A phenylalanine, set on a strand next to a helix rich in charged side chains, marks this site on a STAS/SEC14 domain-containing protein from Hymenobacter.

The target's sequence is: MFFALNSVAAQIEPDFQLIRWEWAGPIVREDFRAAFEKLVTCSTAHGITRWLADISRMPPVGIDEQAWLSEMWMEQFAAAGIQAVAVIEPIALHNQLVVESILADGRRYIRVEIQFFSDIPAALDWLAGSDQQAQQLEARWEQNKAQDKWGGPHPSLPE

The starting design, a 91-residue minibinder, is: SSSSSSLRLLRESLERLRELLEAHSEDPDVKRALKRISSASPETEEEVLRLVFRAIFALLRASRRSGKGSIRYSVRAKIDGDSVSAEVEIR

Predicted complex (target, then binder):
Amino acid sequence: MFFALNSVAAQIEPDFQLIRWEWAGPIVREDFRAAFEKLVTCSTAHGITRWLADISRMPPVGIDEQAWLSEMWMEQFAAAGIQAVAVIEPIALHNQLVVESILADGRRYIRVEIQFFSDIPAALDWLAGSDQQAQQLEARWEQNKAQDKWGGPHPSLPE
Amino acid sequence: SSSSSSLRLLRESLERLRELLEAHSEDPDVKRALKRISSASPETEEEVLRLVFRAIFALLRASRRSGKGSIRYSVRAKIDGDSVSAEVEIR
């Protein structure tokens, strides 16, 4: 199941209890918080235990949104039953600092294995358990993304 | 509660990361991380953990810039009451 919500594109892989999402577009305050809440509620509704969080191209997160993630969202995330998160490293240095702060601040609530990757294939291999399954998941992502055309023509073209 | 043993393990993890950073010391992100770690006096688990993440992100950037394959580092934050542990695995 593939869906797009503003700057977030996401795909649920039920056989792997996995959601893959990427942030590709601007940050608008209410949309940011709604997207992060949707990712948690969607995960609970579909029995998701594994996340691939592609934040590599996420624009710099403002201090209010950073505080909201630490103070409100992290507790919601911790309650969702997620067991493993693969994070694609953010390119923006500021967002690396945001990730550091959020994980350090929320560590009391987190019982999740988190690993950081520079590329999608390695992250999928870790989450799916084999390179063959990782390749299948990437192919489905690309197919669904091309068919959906980002919920409309080029709303946040990833290239 | 068991913060002193967690703090020691996190410091050991940071030391291993520091050695790995030194192996890539010509990279600008690695240099910046080494300076940060050298000048820091972390006193809490949270402070040490933040330096651990900075080291990891610097290594990931250096790996991407070097053109080598992905460097996969695992940081596992297990929270059991007040306890936090970190483990670093290189692939």

Every structure and binding outcome here comes from prediction, and none from measurement. At the outset, the binder's third helix lies against the target's helix and its Phe116, while the binder's first strand runs near target residues 110 to 117. Each mutant is compared with the template, the best design so far.

What happens with L60N+R64L, on the third helix, together with D80E on the first strand? The mutant is predicted to be damaging. In the template, Leu60 rests against the target's Glu89, Phe116 and Phe117, Arg64 forms a salt bridge with that glutamate, and Asp80 has no regular partner. The mutant cannot be placed reliably. Lost hydrophobic packing or lost charge pairing could be responsible, but the swaps cannot be judged separately.

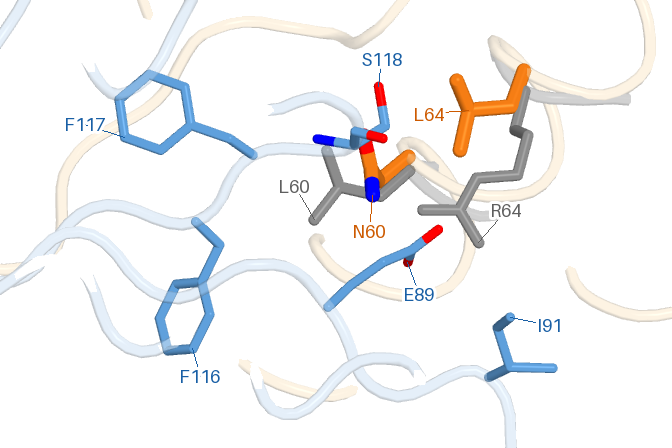
L60N and R64L, laid onto the earlier pose near target Glu89, Phe116 and Phe117, with old side chains gray, new ones orange and target residues blue. Here and below, any dashes link polar atoms that lie close in one sampled model; the text counts only contacts that most of the models share.

How does F57Y, on the same helix, fare? It is predicted to be tolerated, and the template stays. Phe57 touches the target's Glu89, Gln96, Val99, Glu100 and Phe116. Tyrosine keeps Glu89 and Gln96, and hydrogen-bonds to the latter's backbone, which may offset the packing it gives up.

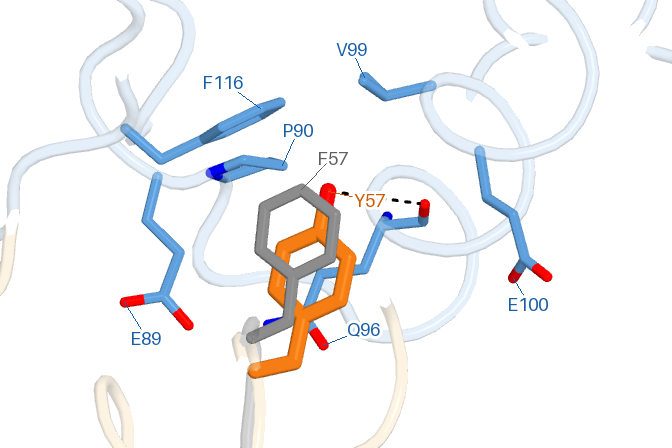
F57Y with target Glu89, Gln96, Val99, Glu100 and Phe116.

What about F57R? The modelled interface deteriorates sharply, and no dependable binding pose emerges. Although the target's Glu89 and Glu100 are near, a flexible, charged chain probably cannot fill the space that either aromatic ring occupies.

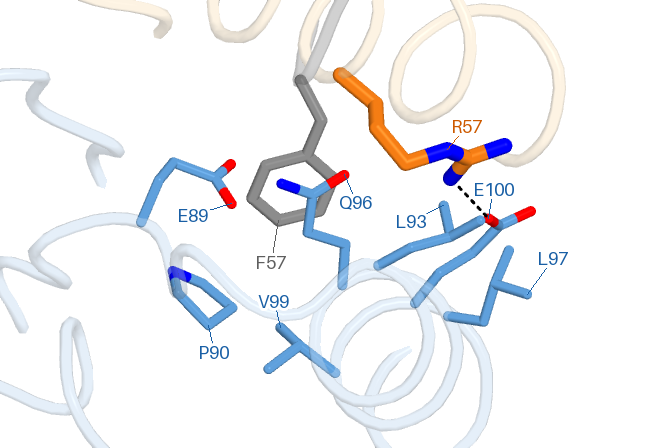
F57R with target Glu89, Gln96, Val99 and Glu100.

What does I56F do one position earlier? It is predicted to be damaging. The binder's Ile56 sits against the target's Phe116, whereas the mutant's placement is uncertain. The larger ring may crowd a spot that isoleucine already fills.

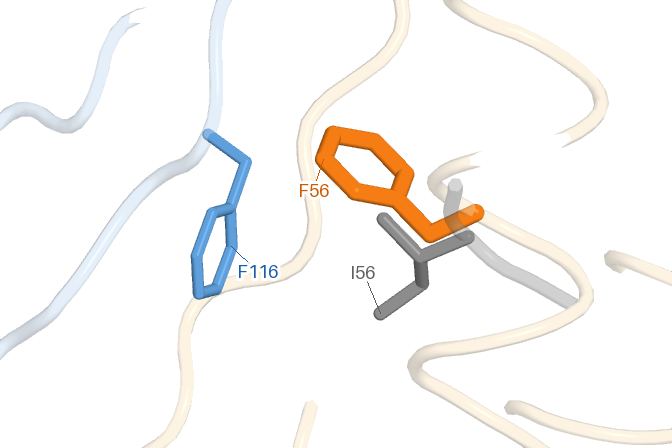
I56F with target Phe116.

How does E46D, early in the third helix, compare? The modelled interface is about as good, so the template is unchanged. Glu46 touches the target's Ala104 and lies near the like-charged Asp105. The shorter aspartate pairs with the target's Arg107 instead, while the binder's Ser74 loses its hydrogen bond to target Gln115.

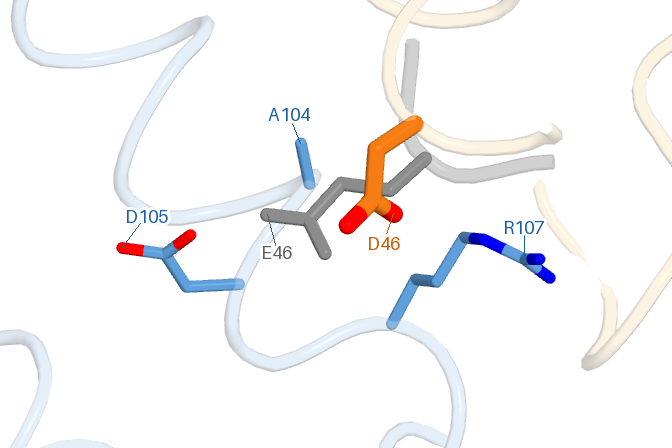
E46D with target Ala104, Asp105 and Arg107.

What follows from Y73Q on the first strand? This swap is predicted to be tolerated and is not kept. Tyr73 only grazes the target's Gln115 and Phe116, and glutamine only grazes Ser118, suggesting that the position contributes little directly.

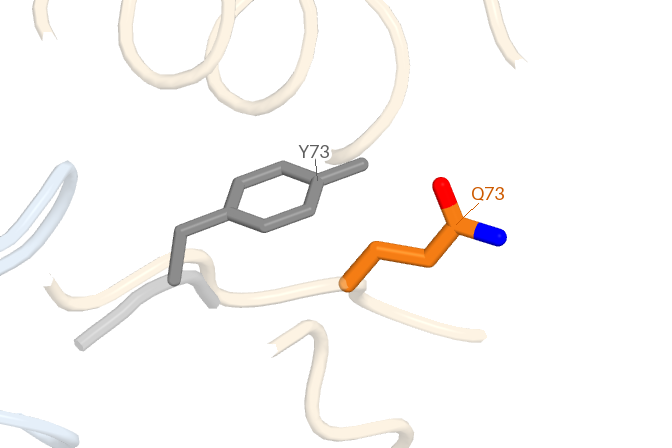
Y73Q, with the old binder laid onto the new pose and no target residue near enough to draw.

What comes of R64K+A77V+R91K, spread over the third helix and both strands? The combination is predicted to be advantageous and becomes the template. Lys64 rests on the target's Ser118, giving up the arginine's salt bridge to target Glu89. Lys91 pairs with the target's Asp125, where arginine had no steady partner.

Ala77 scarcely reached the target, but Val77 packs against Phe116 and forms a backbone hydrogen bond with Ile114. The binder's Val75 also bonds to the backbone of Phe116, so the strands now pair as in a shared sheet. Valine's preference for strands may help, though this mutant cannot apportion the credit.

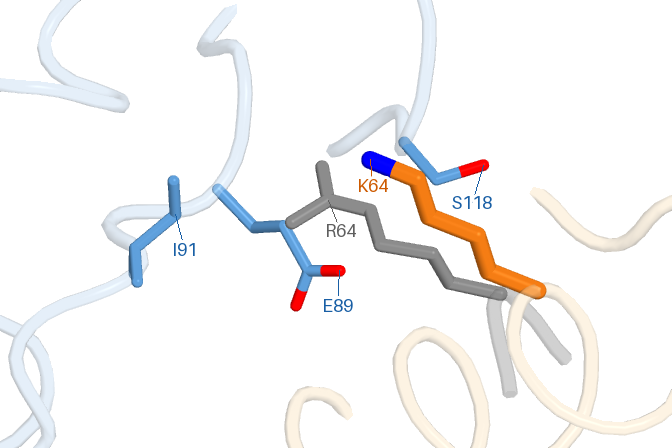
R64K with target Glu89, Ile91 and Ser118.

Where does R61E, on the third helix, lead? The modelled interface improves, and the swap is carried forward. In the template, Arg61 only brushes the target's Glu89, Leu93 and Gln96. Glu61 packs against that glutamate, bringing like charges together, so the contacts do not readily explain the gain.

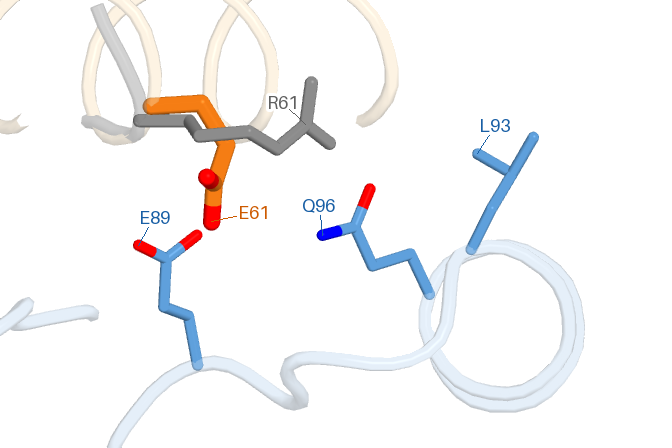
R61E with target Glu89, Leu93 and Gln96.

What is the effect of L49A on that helix? It is predicted to be severely damaging. Both leucine and alanine touch the target's Ala104, so the contacts alone give no reason. Leucine's bulk may seal the space between the helices or support the binder's own fold.

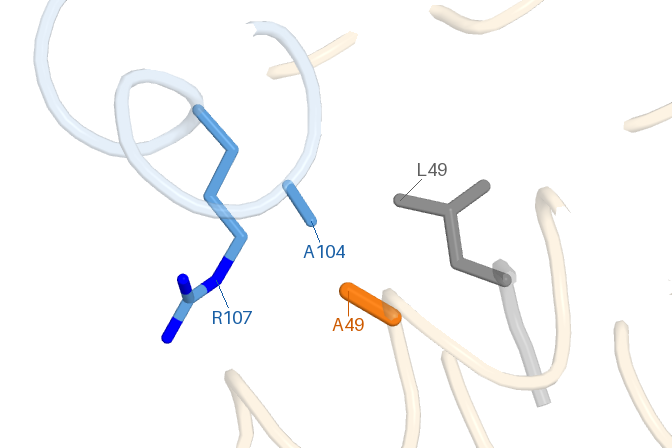
L49A with target Ala104 and Arg107.

How does E46Q turn out? The modelled interface deteriorates. Glutamine replaces an apparent repulsion from the target's Asp105 with a hydrogen bond, but the binder's Ser74 and Glu89 lose contacts with target Gln115. Since aspartate was tolerated earlier, a negative charge may be useful here, perhaps because the target's Arg107 is near.

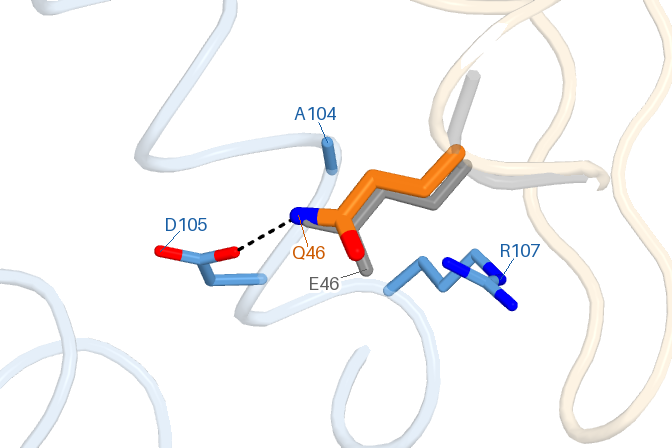
E46Q with target Ala104, Asp105 and Arg107.

And E61Q? It is predicted to be tolerated, leaving Glu61 in the template. Glutamine still packs against the target's Glu89, removes the like-charge pairing, and hydrogen-bonds to that residue and to the backbone of Pro90 and Ile91. These additions bring no clear benefit.

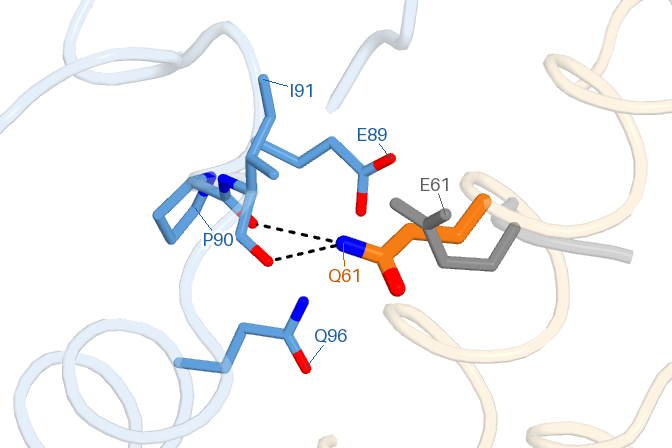
E61Q with target Glu89, Pro90 and Ile91.

What happens to the design with V77G on the first strand? The modelled interface deteriorates greatly. Valine's packing on the target's Phe116 and its backbone bond to Ile114 both vanish, and glycine merely skims Ile110 and Val112. The binder's Ser74, Asp80 and Glu61 lose contacts too. Glycine's flexibility probably loosens the strand pairing.

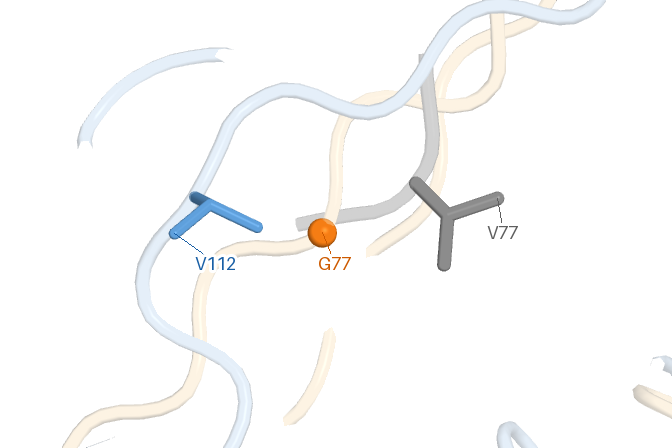
V77G near target Val112, with the old binder laid onto the new pose.

How does E61H compare? The modelled interface holds level, and the template stands. Histidine leans on the target's Ile91 instead of its Glu89. With glutamate, glutamine and histidine faring alike, the earlier gain may owe more to removing arginine than to any particular new contact.

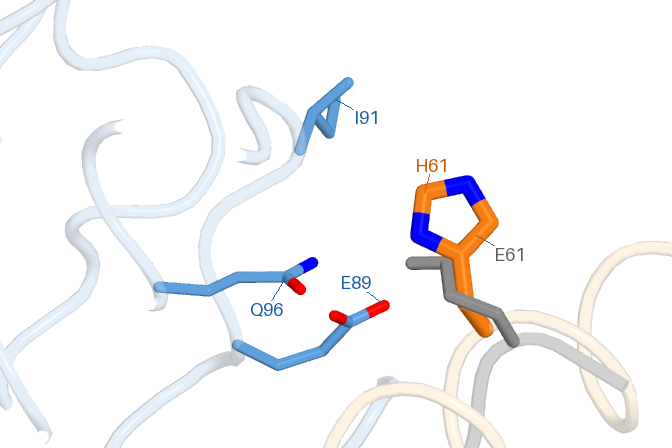
E61H with target Glu89, Ile91 and Gln96.

What about E89I, on the binder's second strand? It is predicted to be advantageous and enters the template. The binder's glutamate hydrogen-bonds to the target's Gln115, while isoleucine hardly reaches it. The contacts do not account for the improvement, though a β-branched residue may steady the binder's sheet.

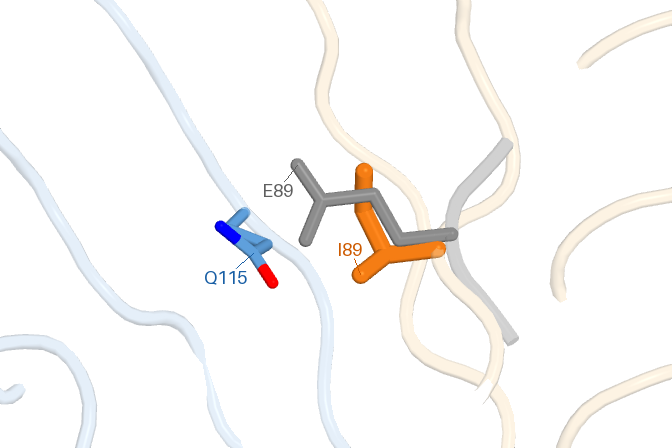
Binder swap E89I with target Gln115.

What does D82G do in the loop between the strands? The modelled interface improves, making this mutant the template. Asp82 has only glancing contact with the target's Arg107 and Arg108, whereas Gly82 makes a backbone hydrogen bond with Arg107. The binder's Lys64 also gains a salt bridge to target Glu89, and its Arg76 a hydrogen bond to Gln115. Glycine probably permits a turn that brings the backbone closer.

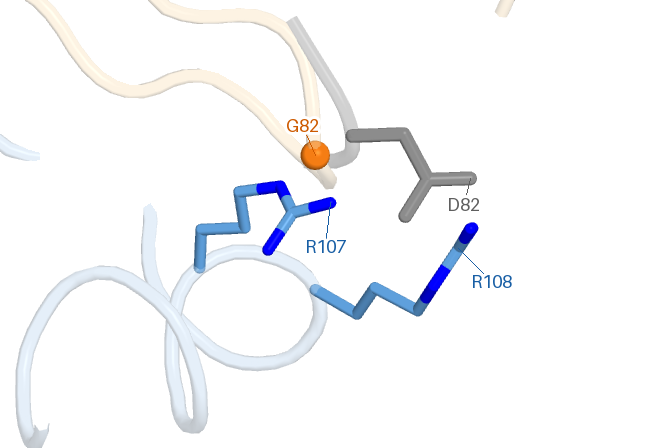
D82G with target Arg107 and Arg108.

How does L49A fare on this template? It is predicted to be highly damaging here as well. Leucine's packing on the target's Ala104 dwindles to a faint touch. The binder's Arg50 switches from target Glu100 to Asp105, and its Ser74 and Arg76 lose contacts with Gln115. Both results suggest that this position needs bulk.

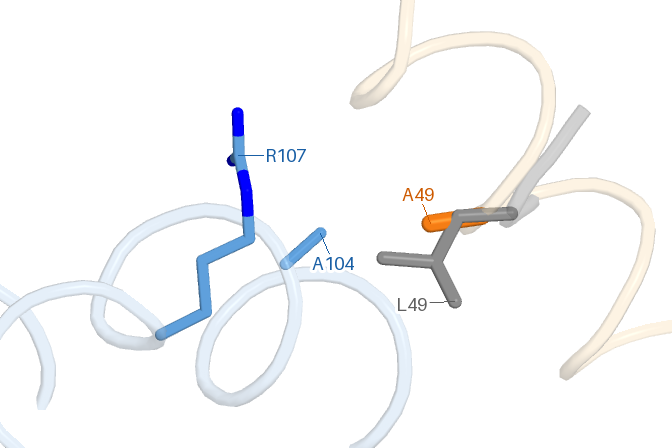
L49A with target Ala104 and Arg107.

What results from G82P in the loop? The swap is predicted to be damaging. Glycine's backbone bond to the target's Arg107 disappears, proline finds no lasting partner, and the binder's Ser74 and Arg76 lose contacts with Gln115. Proline is rigid and lacks an amide hydrogen, and either property could disrupt this turn.

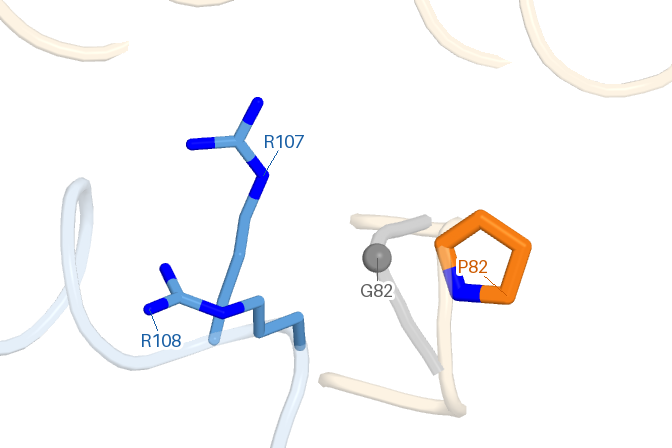
G82P with target Arg107 and Arg108.

The best design overall carries R61E+R64K+A77V+D82G+E89I+R91K. Its modelled interface is far better than the starting one and is predicted with confidence.

Its sequence is: SSSSSSLRLLRESLERLRELLEAHSEDPDVKRALKRISSASPETEEEVLRLVFRAIFALLEASKRSGKGSIRYSVRVKIDGGSVSAEVIIK

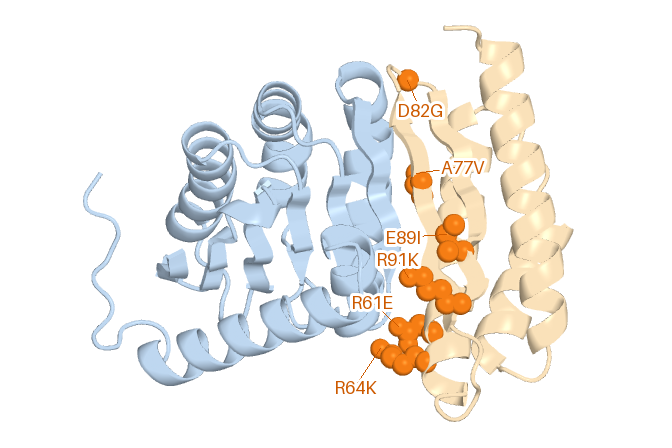
The whole final complex, with the target pale blue, the binder pale orange and side chains that differ from the start as orange spheres.

For this target, the predictions favor a hydrophobic helix face beside a paired strand. The binder's Phe53, Ile56, Phe57, Leu60 and Val77 gather around the target's Phe116, and its Leu49 covers Ala104. Position 57 suits an aromatic ring, 56 prefers isoleucine to phenylalanine, and 49 needs more bulk than alanine offers. The binder's Val75, Val77, Ile79, Gly81 and Gly82 bond backbone to backbone with the target's Phe116, Ile114, Val112, Ile110 and Arg107, respectively. This arrangement favors valine at 77 and a flexible glycine at 82, with isoleucine preferred at 89 on the second strand.

Around that core, the models pair binder Glu45 with target Arg107, Arg50 with Glu100, Lys64 with Glu89, Arg72 with Asp119, Asp80 with Arg111 and Lys91 with Asp125. They favor an acid at binder position 46 and accept several polar residues at 61. They disfavor arginine at 57 or 61, glycine at 77, proline at 82, and trading a well-packed side chain for a smaller one, and an extra side-chain hydrogen bond is no guarantee of a better predicted interface.